# Fitting a helical minibinder to an iron-sulfur protein

How can a small protein grip a surface where greasy side chains lie among carboxylates and exposed loop backbone? Covering the nonpolar parts is generally favorable, but each polar group that loses its water needs a new partner. That was the problem posed by our target, a bacterial 2Fe-2S iron-sulfur cluster binding domain protein.

The target sequence: MPTMTFIMKDGTPKVVDAPNGLSVMEIAQKHDIEQIEGACGGSLACATCHVYVHPDWWDKVLPDTGDVSMEEEDMLDLAFDLQKTSRLSCQIMMRDELDGLVVALPGSNPAWS

The starting binder, 87 residues long: PSEEERRLARARALIEREARELGMSFKAFFDMNQPHYEEAIVRQMRSHGLSGRIIEEILRQFKRYWNELGDPRAIAIVKRLLARALQ

Every structure here was computed, and every effect on binding was a prediction model's judgment of the interface, not a measurement.

At the start, binder helix 1 lay against the target's acidic helical stretch from Glu71 to Leu78. Helix 2 crossed the target's cysteine-bearing loop and, together with helix 4, surrounded target Phe80. Each variant was made from the best design so far, which we will call the template.

## 1. E39R

With E39R, computed binding went up. Glu39, on binder helix 2, had no steady partner, whereas arginine formed a salt bridge with target Glu37, as did binder Arg43 nearby. Replacing a like charge with an opposite one probably outweighed some lost packing by binder Tyr37 and Ala40. This variant became the template.

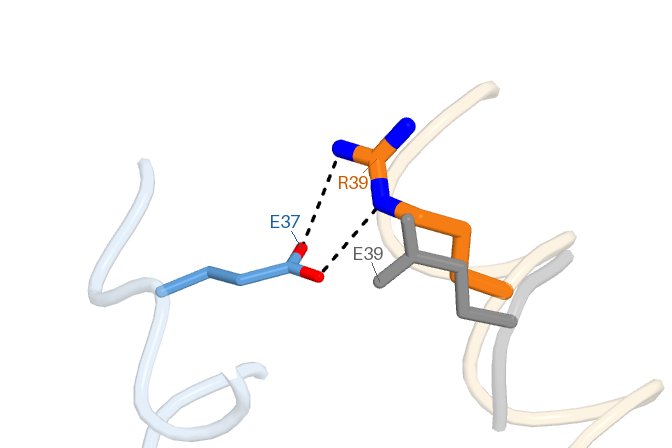
E39R beside target Glu37, with the old side chain in gray, the new one in orange and the target in blue. Dashes in these pictures mark polar contacts in a single prediction; the discussion ignores those that don't recur across predictions.

## 2. I41A/Q44W

The pair I41A/Q44W gave a far poorer predicted binder. On helix 2, Ile41 had rested against target Phe80, and Gln44 had hydrogen-bonded to the backbone of target Asp81. The variant could not be placed reliably, so its contacts were unknown, and neither substitution could be blamed alone.

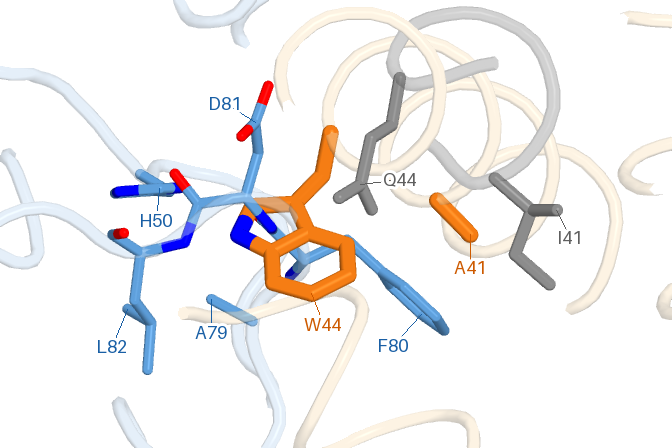
I41A/Q44W laid onto the template's pose, near target Phe80 and Asp81.

## 3. K79R

K79R, on helix 4, was predicted to diminish binding. Lysine had touched target Leu78 and Phe80 and hydrogen-bonded to the Ala79 backbone. Arginine kept the Phe80 contact but turned to target Asp77, forming a salt bridge and a backbone hydrogen bond, while binder Leu82 left Phe80. The new charge pair apparently did not repay that rearrangement.

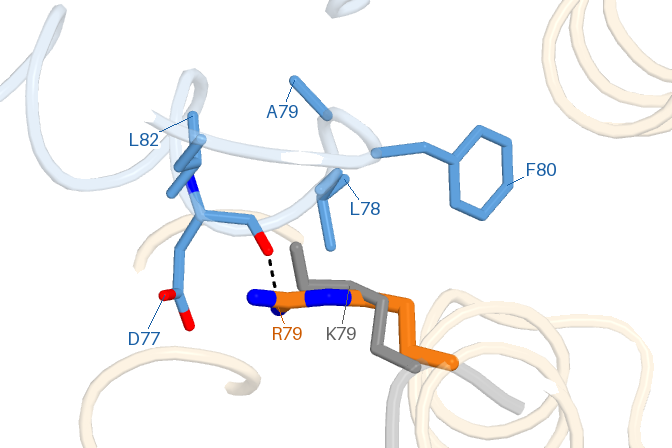
K79R with target Asp77, Leu78, Ala79 and Phe80.

## 4. K79L

For K79L, the predicted effect was strongly negative, and no trustworthy binding arrangement emerged. A leucine side chain cannot donate the hydrogen bond that lysine gave to the backbone of target Ala79, which suggests that nonpolar bulk alone was insufficient here.

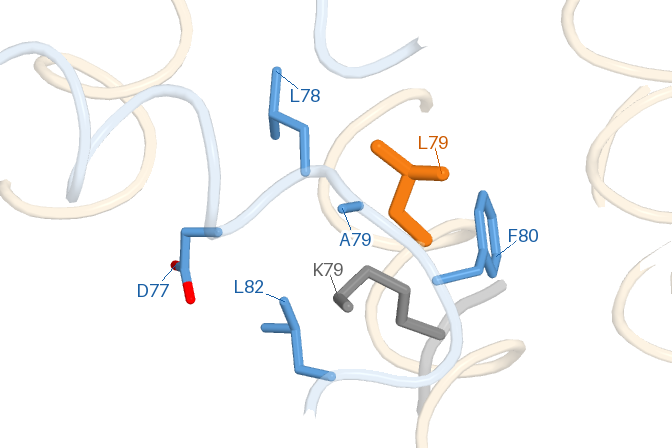
K79L superimposed on the template's pose, beside target Leu78, Ala79 and Phe80.

## 5. A11Y

A11Y, on helix 1, was far inferior by the score. Alanine had only grazed target Asp74, Met75 and Leu78. Tyrosine pressed against target Asp74, Asp77 and Leu78 and hydrogen-bonded to Asp77. However, binder Arg7 lost its salt bridge to Asp77, and binder Ile15 lost contact with Met75. The ring probably crowded a closely fitting helix.

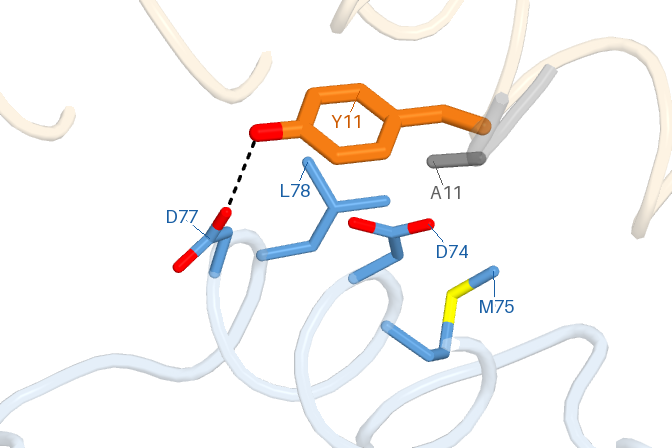
A11Y among target Asp74, Met75, Asp77 and Leu78.

## 6. N33Q

N33Q produced a better predicted binder. Asparagine, on helix 2, had scarcely reached target Ala39, Cys40 and Cys46. Glutamine, one methylene longer, lay against Ala39 and hydrogen-bonded to the backbone of target Ala45. That extra reach plausibly explained the gain, even though binder Glu18 lost its hydrogen bond to target Ser43. The template now carried E39R/N33Q.

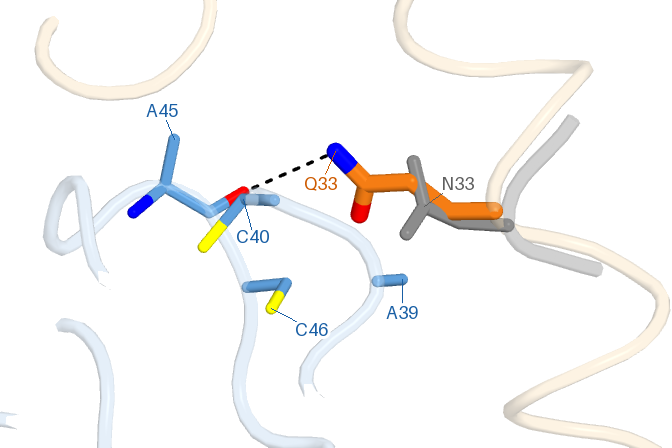
N33Q with target Ala39, Cys40, Ala45 and Cys46.

## 7. R39H

R39H left computed binding about level. Histidine stayed against target Glu37, with a hydrogen bond replacing the salt bridge. This carboxylate seemed to accept either kind of donor. The template kept Arg39.

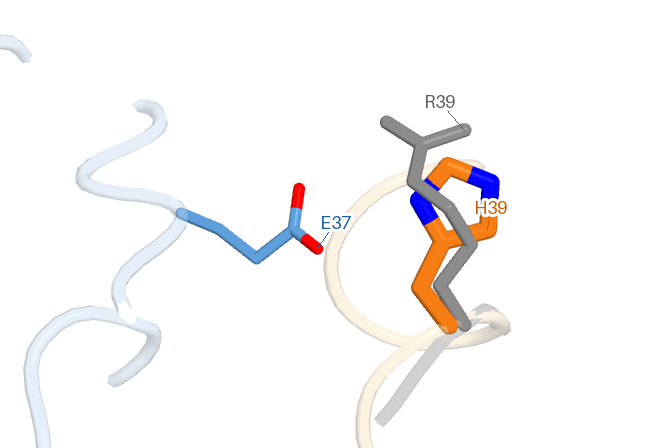
R39H next to target Glu37.

## 8. E18L/Q33D

Computed binding went down sharply with E18L/Q33D, and the complex could not be modelled with confidence. Binder Glu18 had contacted target Ser43 and Ala45, while binder Gln33 had bonded to the Ala45 backbone. Aspartate is shorter than glutamine and lacks its amide donor, a possible liability, but this variant alone could not separate the two substitutions.

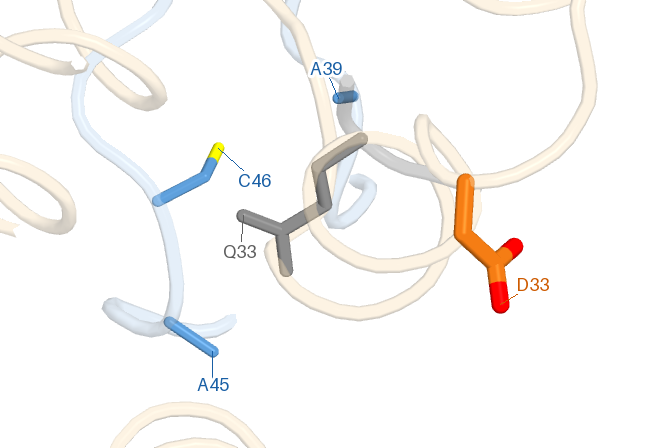
Q33D laid onto the template's pose, near target Ala39, Ala45 and Cys46.

## 9. K79Y

K79Y was inferior to the template by the score. Lysine had hydrogen-bonded to the target backbone at Asp77 and Ala79. Tyrosine bonded at Leu78 and Phe80 instead and lay along that segment, while several helix 2 contacts shifted. Lysine's slender chain and terminal ammonium may simply have fitted this backbone better.

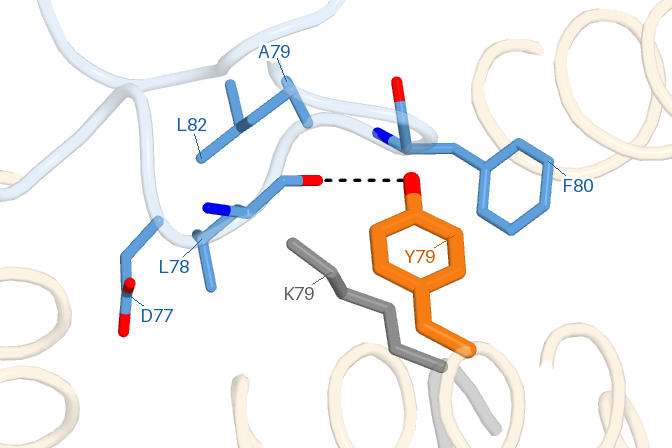
K79Y beside target Asp77, Leu78, Ala79 and Phe80.

## 10. R10K/A40I

The predicted effect of R10K/A40I was neutral. On helix 1, Lys10 still touched target Asp74 but lacked arginine's salt bridge. On helix 2, Ile40 met target Glu37 and Thr48, where alanine had met Phe80. The substitutions may have offset each other or may both have mattered little, and neither was kept.

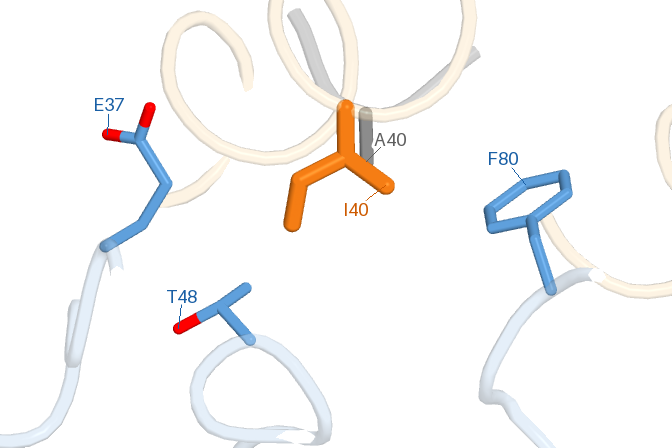
A40I with target Glu37, Thr48 and Phe80.

## 11. E18L/Q44H

E18L/Q44H made a poorer predicted binder. Leu18 touched target Ser43 and Ala45 just as glutamate had. His44 kept glutamine's contact with target Asp81 and added Phe80, although binder Val78 lost its hold on that ring. These modest shifts did not reveal which substitution was responsible.

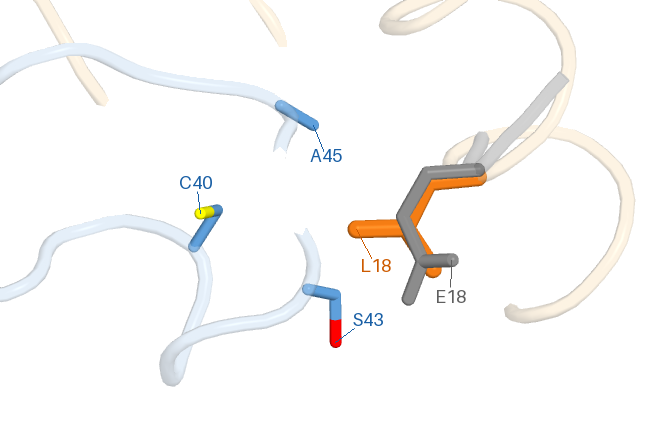
E18L near target Cys40, Ser43 and Ala45.

## 12. E18R

The charge reversal E18R made no appreciable difference to predicted binding. Arginine preserved the contacts with target Ser43 and Ala45 and added a hydrogen bond to Ser43, while binder Leu82 slipped off target Phe80. A long polar side chain of either charge appeared acceptable beside these uncharged residues. Glu18 stayed in the template.

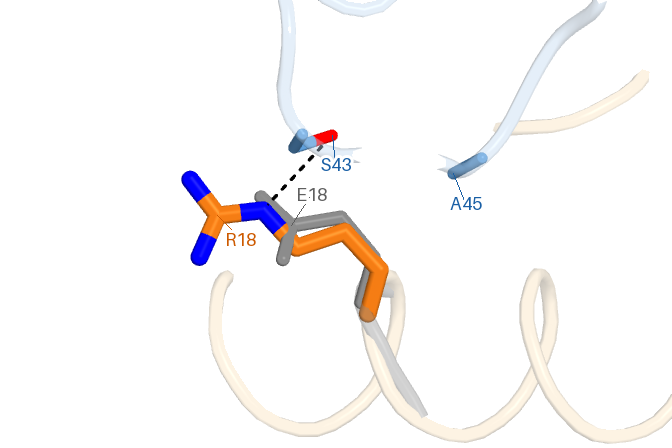
E18R facing target Ser43 and Ala45.

## 13. E18S/H36W

Together, E18S/H36W were predicted to diminish binding. Ser18 hydrogen-bonded to target Ser43 but gave up glutamate's packing. Trp36, on helix 2, remained against target Glu37 and Thr48, without histidine's hydrogen bond to Glu37 or its contact with target Ala39. Binder Arg43 also lost its salt bridge to Glu37. Either too little reach at position 18 or too much bulk at 36 could have contributed.

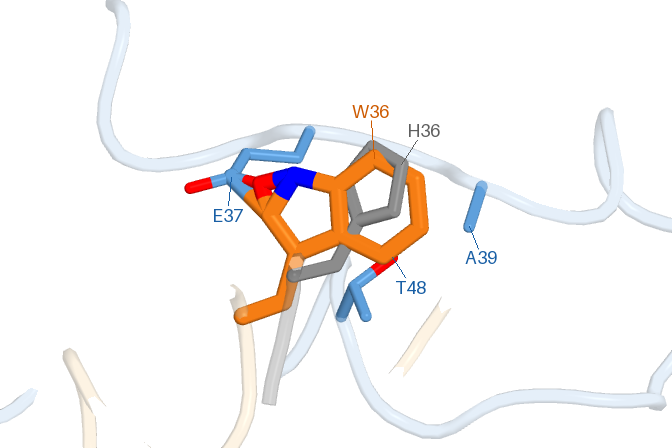
H36W with target Glu37, Ala39 and Thr48.

## 14. I15W

I15W sent computed binding steeply down. Like isoleucine, tryptophan on helix 1 lay against target Ala45 and Met75. It also hydrogen-bonded to the Ala45 backbone, but binder Gln33 lost its own bond there. The large indole probably intruded on a space that was already well filled.

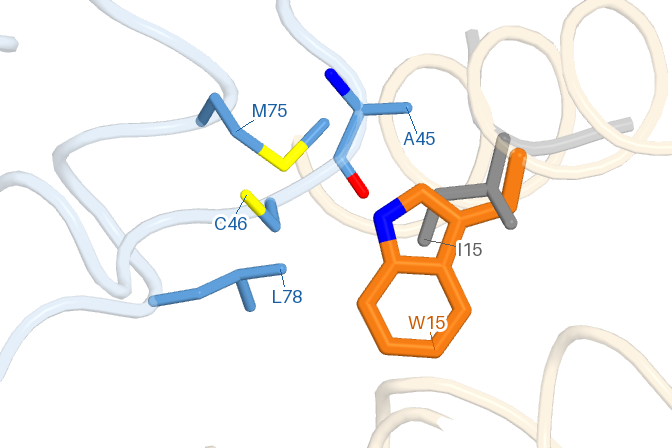
I15W among target Ala45, Cys46, Met75 and Leu78.

## 15. Q44R

By the score, Q44R was on a par with the template. Glutamine had rested against target Asp81, and arginine added a salt bridge to it. The cost of dehydrating the charges and ordering a flexible side chain may have cancelled the attraction. The substitution was not retained.

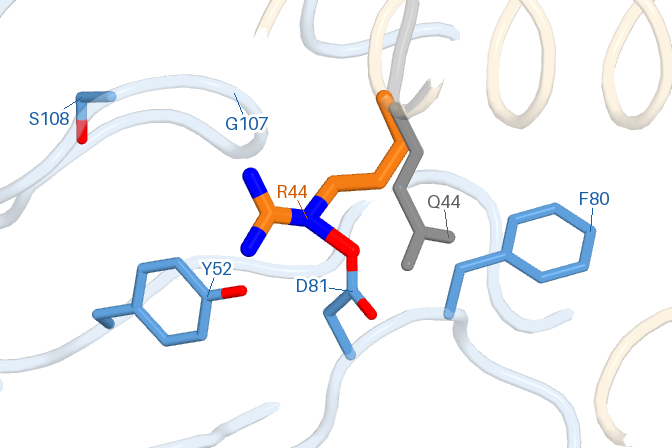
Q44R near target Phe80, Asp81 and Gly107.

## 16. E18L

On its own, E18L had a negative predicted effect. Leucine touched the same target residues as glutamate, Ser43 and Ala45, so the contacts offered no clear explanation. Since arginine was tolerated, polarity probably mattered here. Leucine could thus account for the decline in variant 11, whereas the larger fall in variant 8 pointed to an added cost from Q33D.

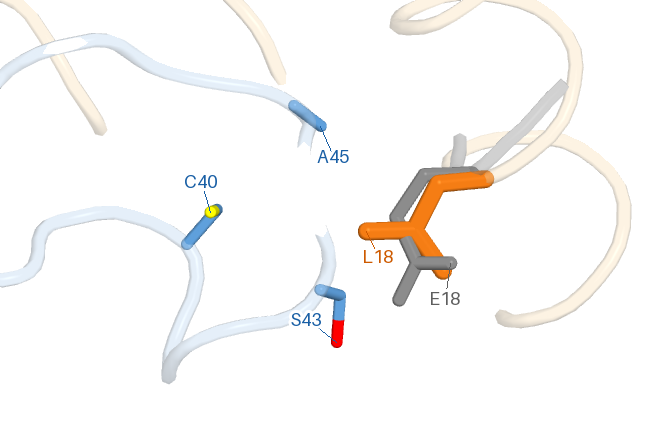
E18L beside target Cys40, Ser43 and Ala45.

## 17. H36A/I41A

H36A/I41A was predicted to boost binding. Ala36 still touched target Glu37 and Thr48, though histidine's hydrogen bond and the salt bridge from binder Arg43 were gone. Ala41 still touched target Phe80. Meanwhile, binder Tyr37 gained contact with target Ala47 and Leu78, and Phe62 on binder helix 3 reached Phe80.

Smaller side chains may have let these aromatic neighbors settle closer, though neither substitution was tested alone. I41A had also appeared in variant 2, so it was evidently not harmful in every setting. Both alanines entered the template.

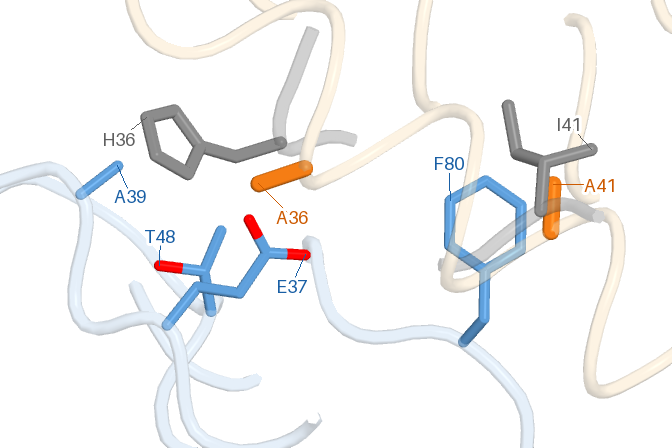
H36A/I41A with target Glu37, Ala39, Thr48 and Phe80.

## 18. L82I

Computed binding held steady with L82I, on binder helix 4. Isoleucine leaned on target Phe80 as leucine had, suggesting that either branching pattern served this nonpolar contact. The template kept leucine.

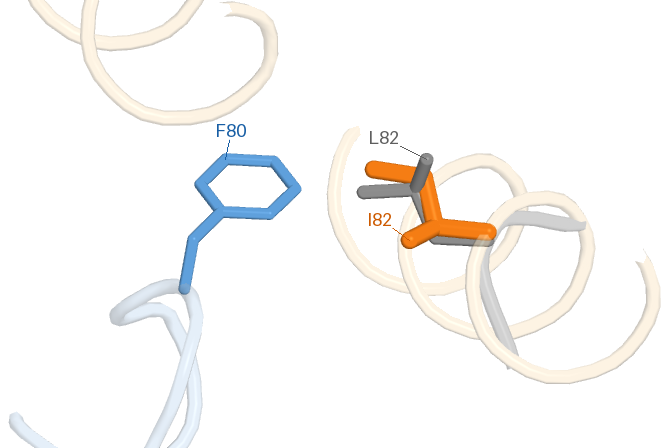
L82I next to target Phe80.

## 19. P72V

P72V, also on helix 4, gave a comparable predicted binder. Proline and valine both lay against target Leu78, where a compact nonpolar side chain seemed sufficient. Proline was retained.

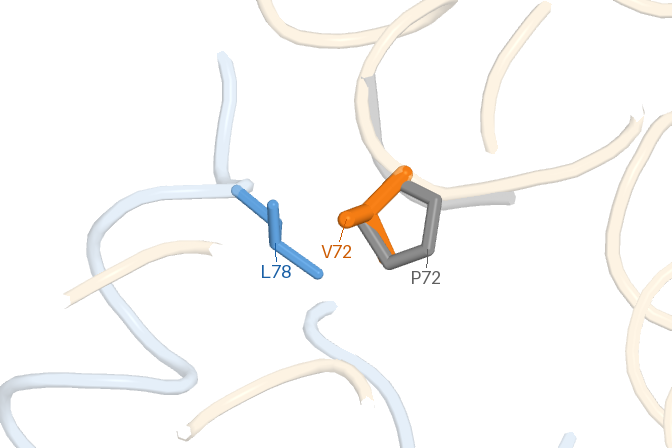
P72V beside target Leu78.

## What this target wants from a binder

The best design overall was variant 17, which carried N33Q/H36A/E39R/I41A. It was a far better predicted binder than the start, and its interface was modelled with confidence.

Its sequence: PSEEERRLARARALIEREARELGMSFKAFFDMQQPAYERAAVRQMRSHGLSGRIIEEILRQFKRYWNELGDPRAIAIVKRLLARALQ

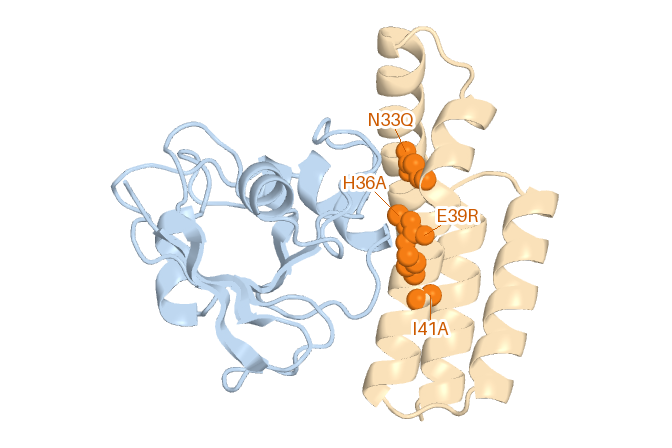
The final complex, with the target in pale blue, the binder in pale orange and the side chains that differ from the start as orange spheres.

The predictions favored a nonpolar enclosure for target Phe80, built from binder Tyr37, Ala40, Ala41, Phe62, Ile75, Val78 and Leu82. Binder Lys79 completed it while bonding to the target backbone, and it ranked above every replacement tried. On helix 1, Leu14 and Ile15 covered target Met75, while Arg7, Arg10 and Arg17 paired with target Asp77, Asp74 and Glu71, respectively.

Along the target's cysteine-bearing loop, the predictions favored glutamine at binder position 33 to reach the backbone, arginine or histidine at 39 to meet target Glu37, and a long polar side chain at 18. Alanines at binder positions 36 and 41 were favored as a pair.

They argued against large aromatics at binder positions 11 and 15, leucine at 18 or 79, and the combinations I41A/Q44W, E18L/Q33D and E18S/H36W. An added hydrogen bond or salt bridge was no guarantee of better predicted binding, so each new side chain is best judged together with what its neighbors gain or lose.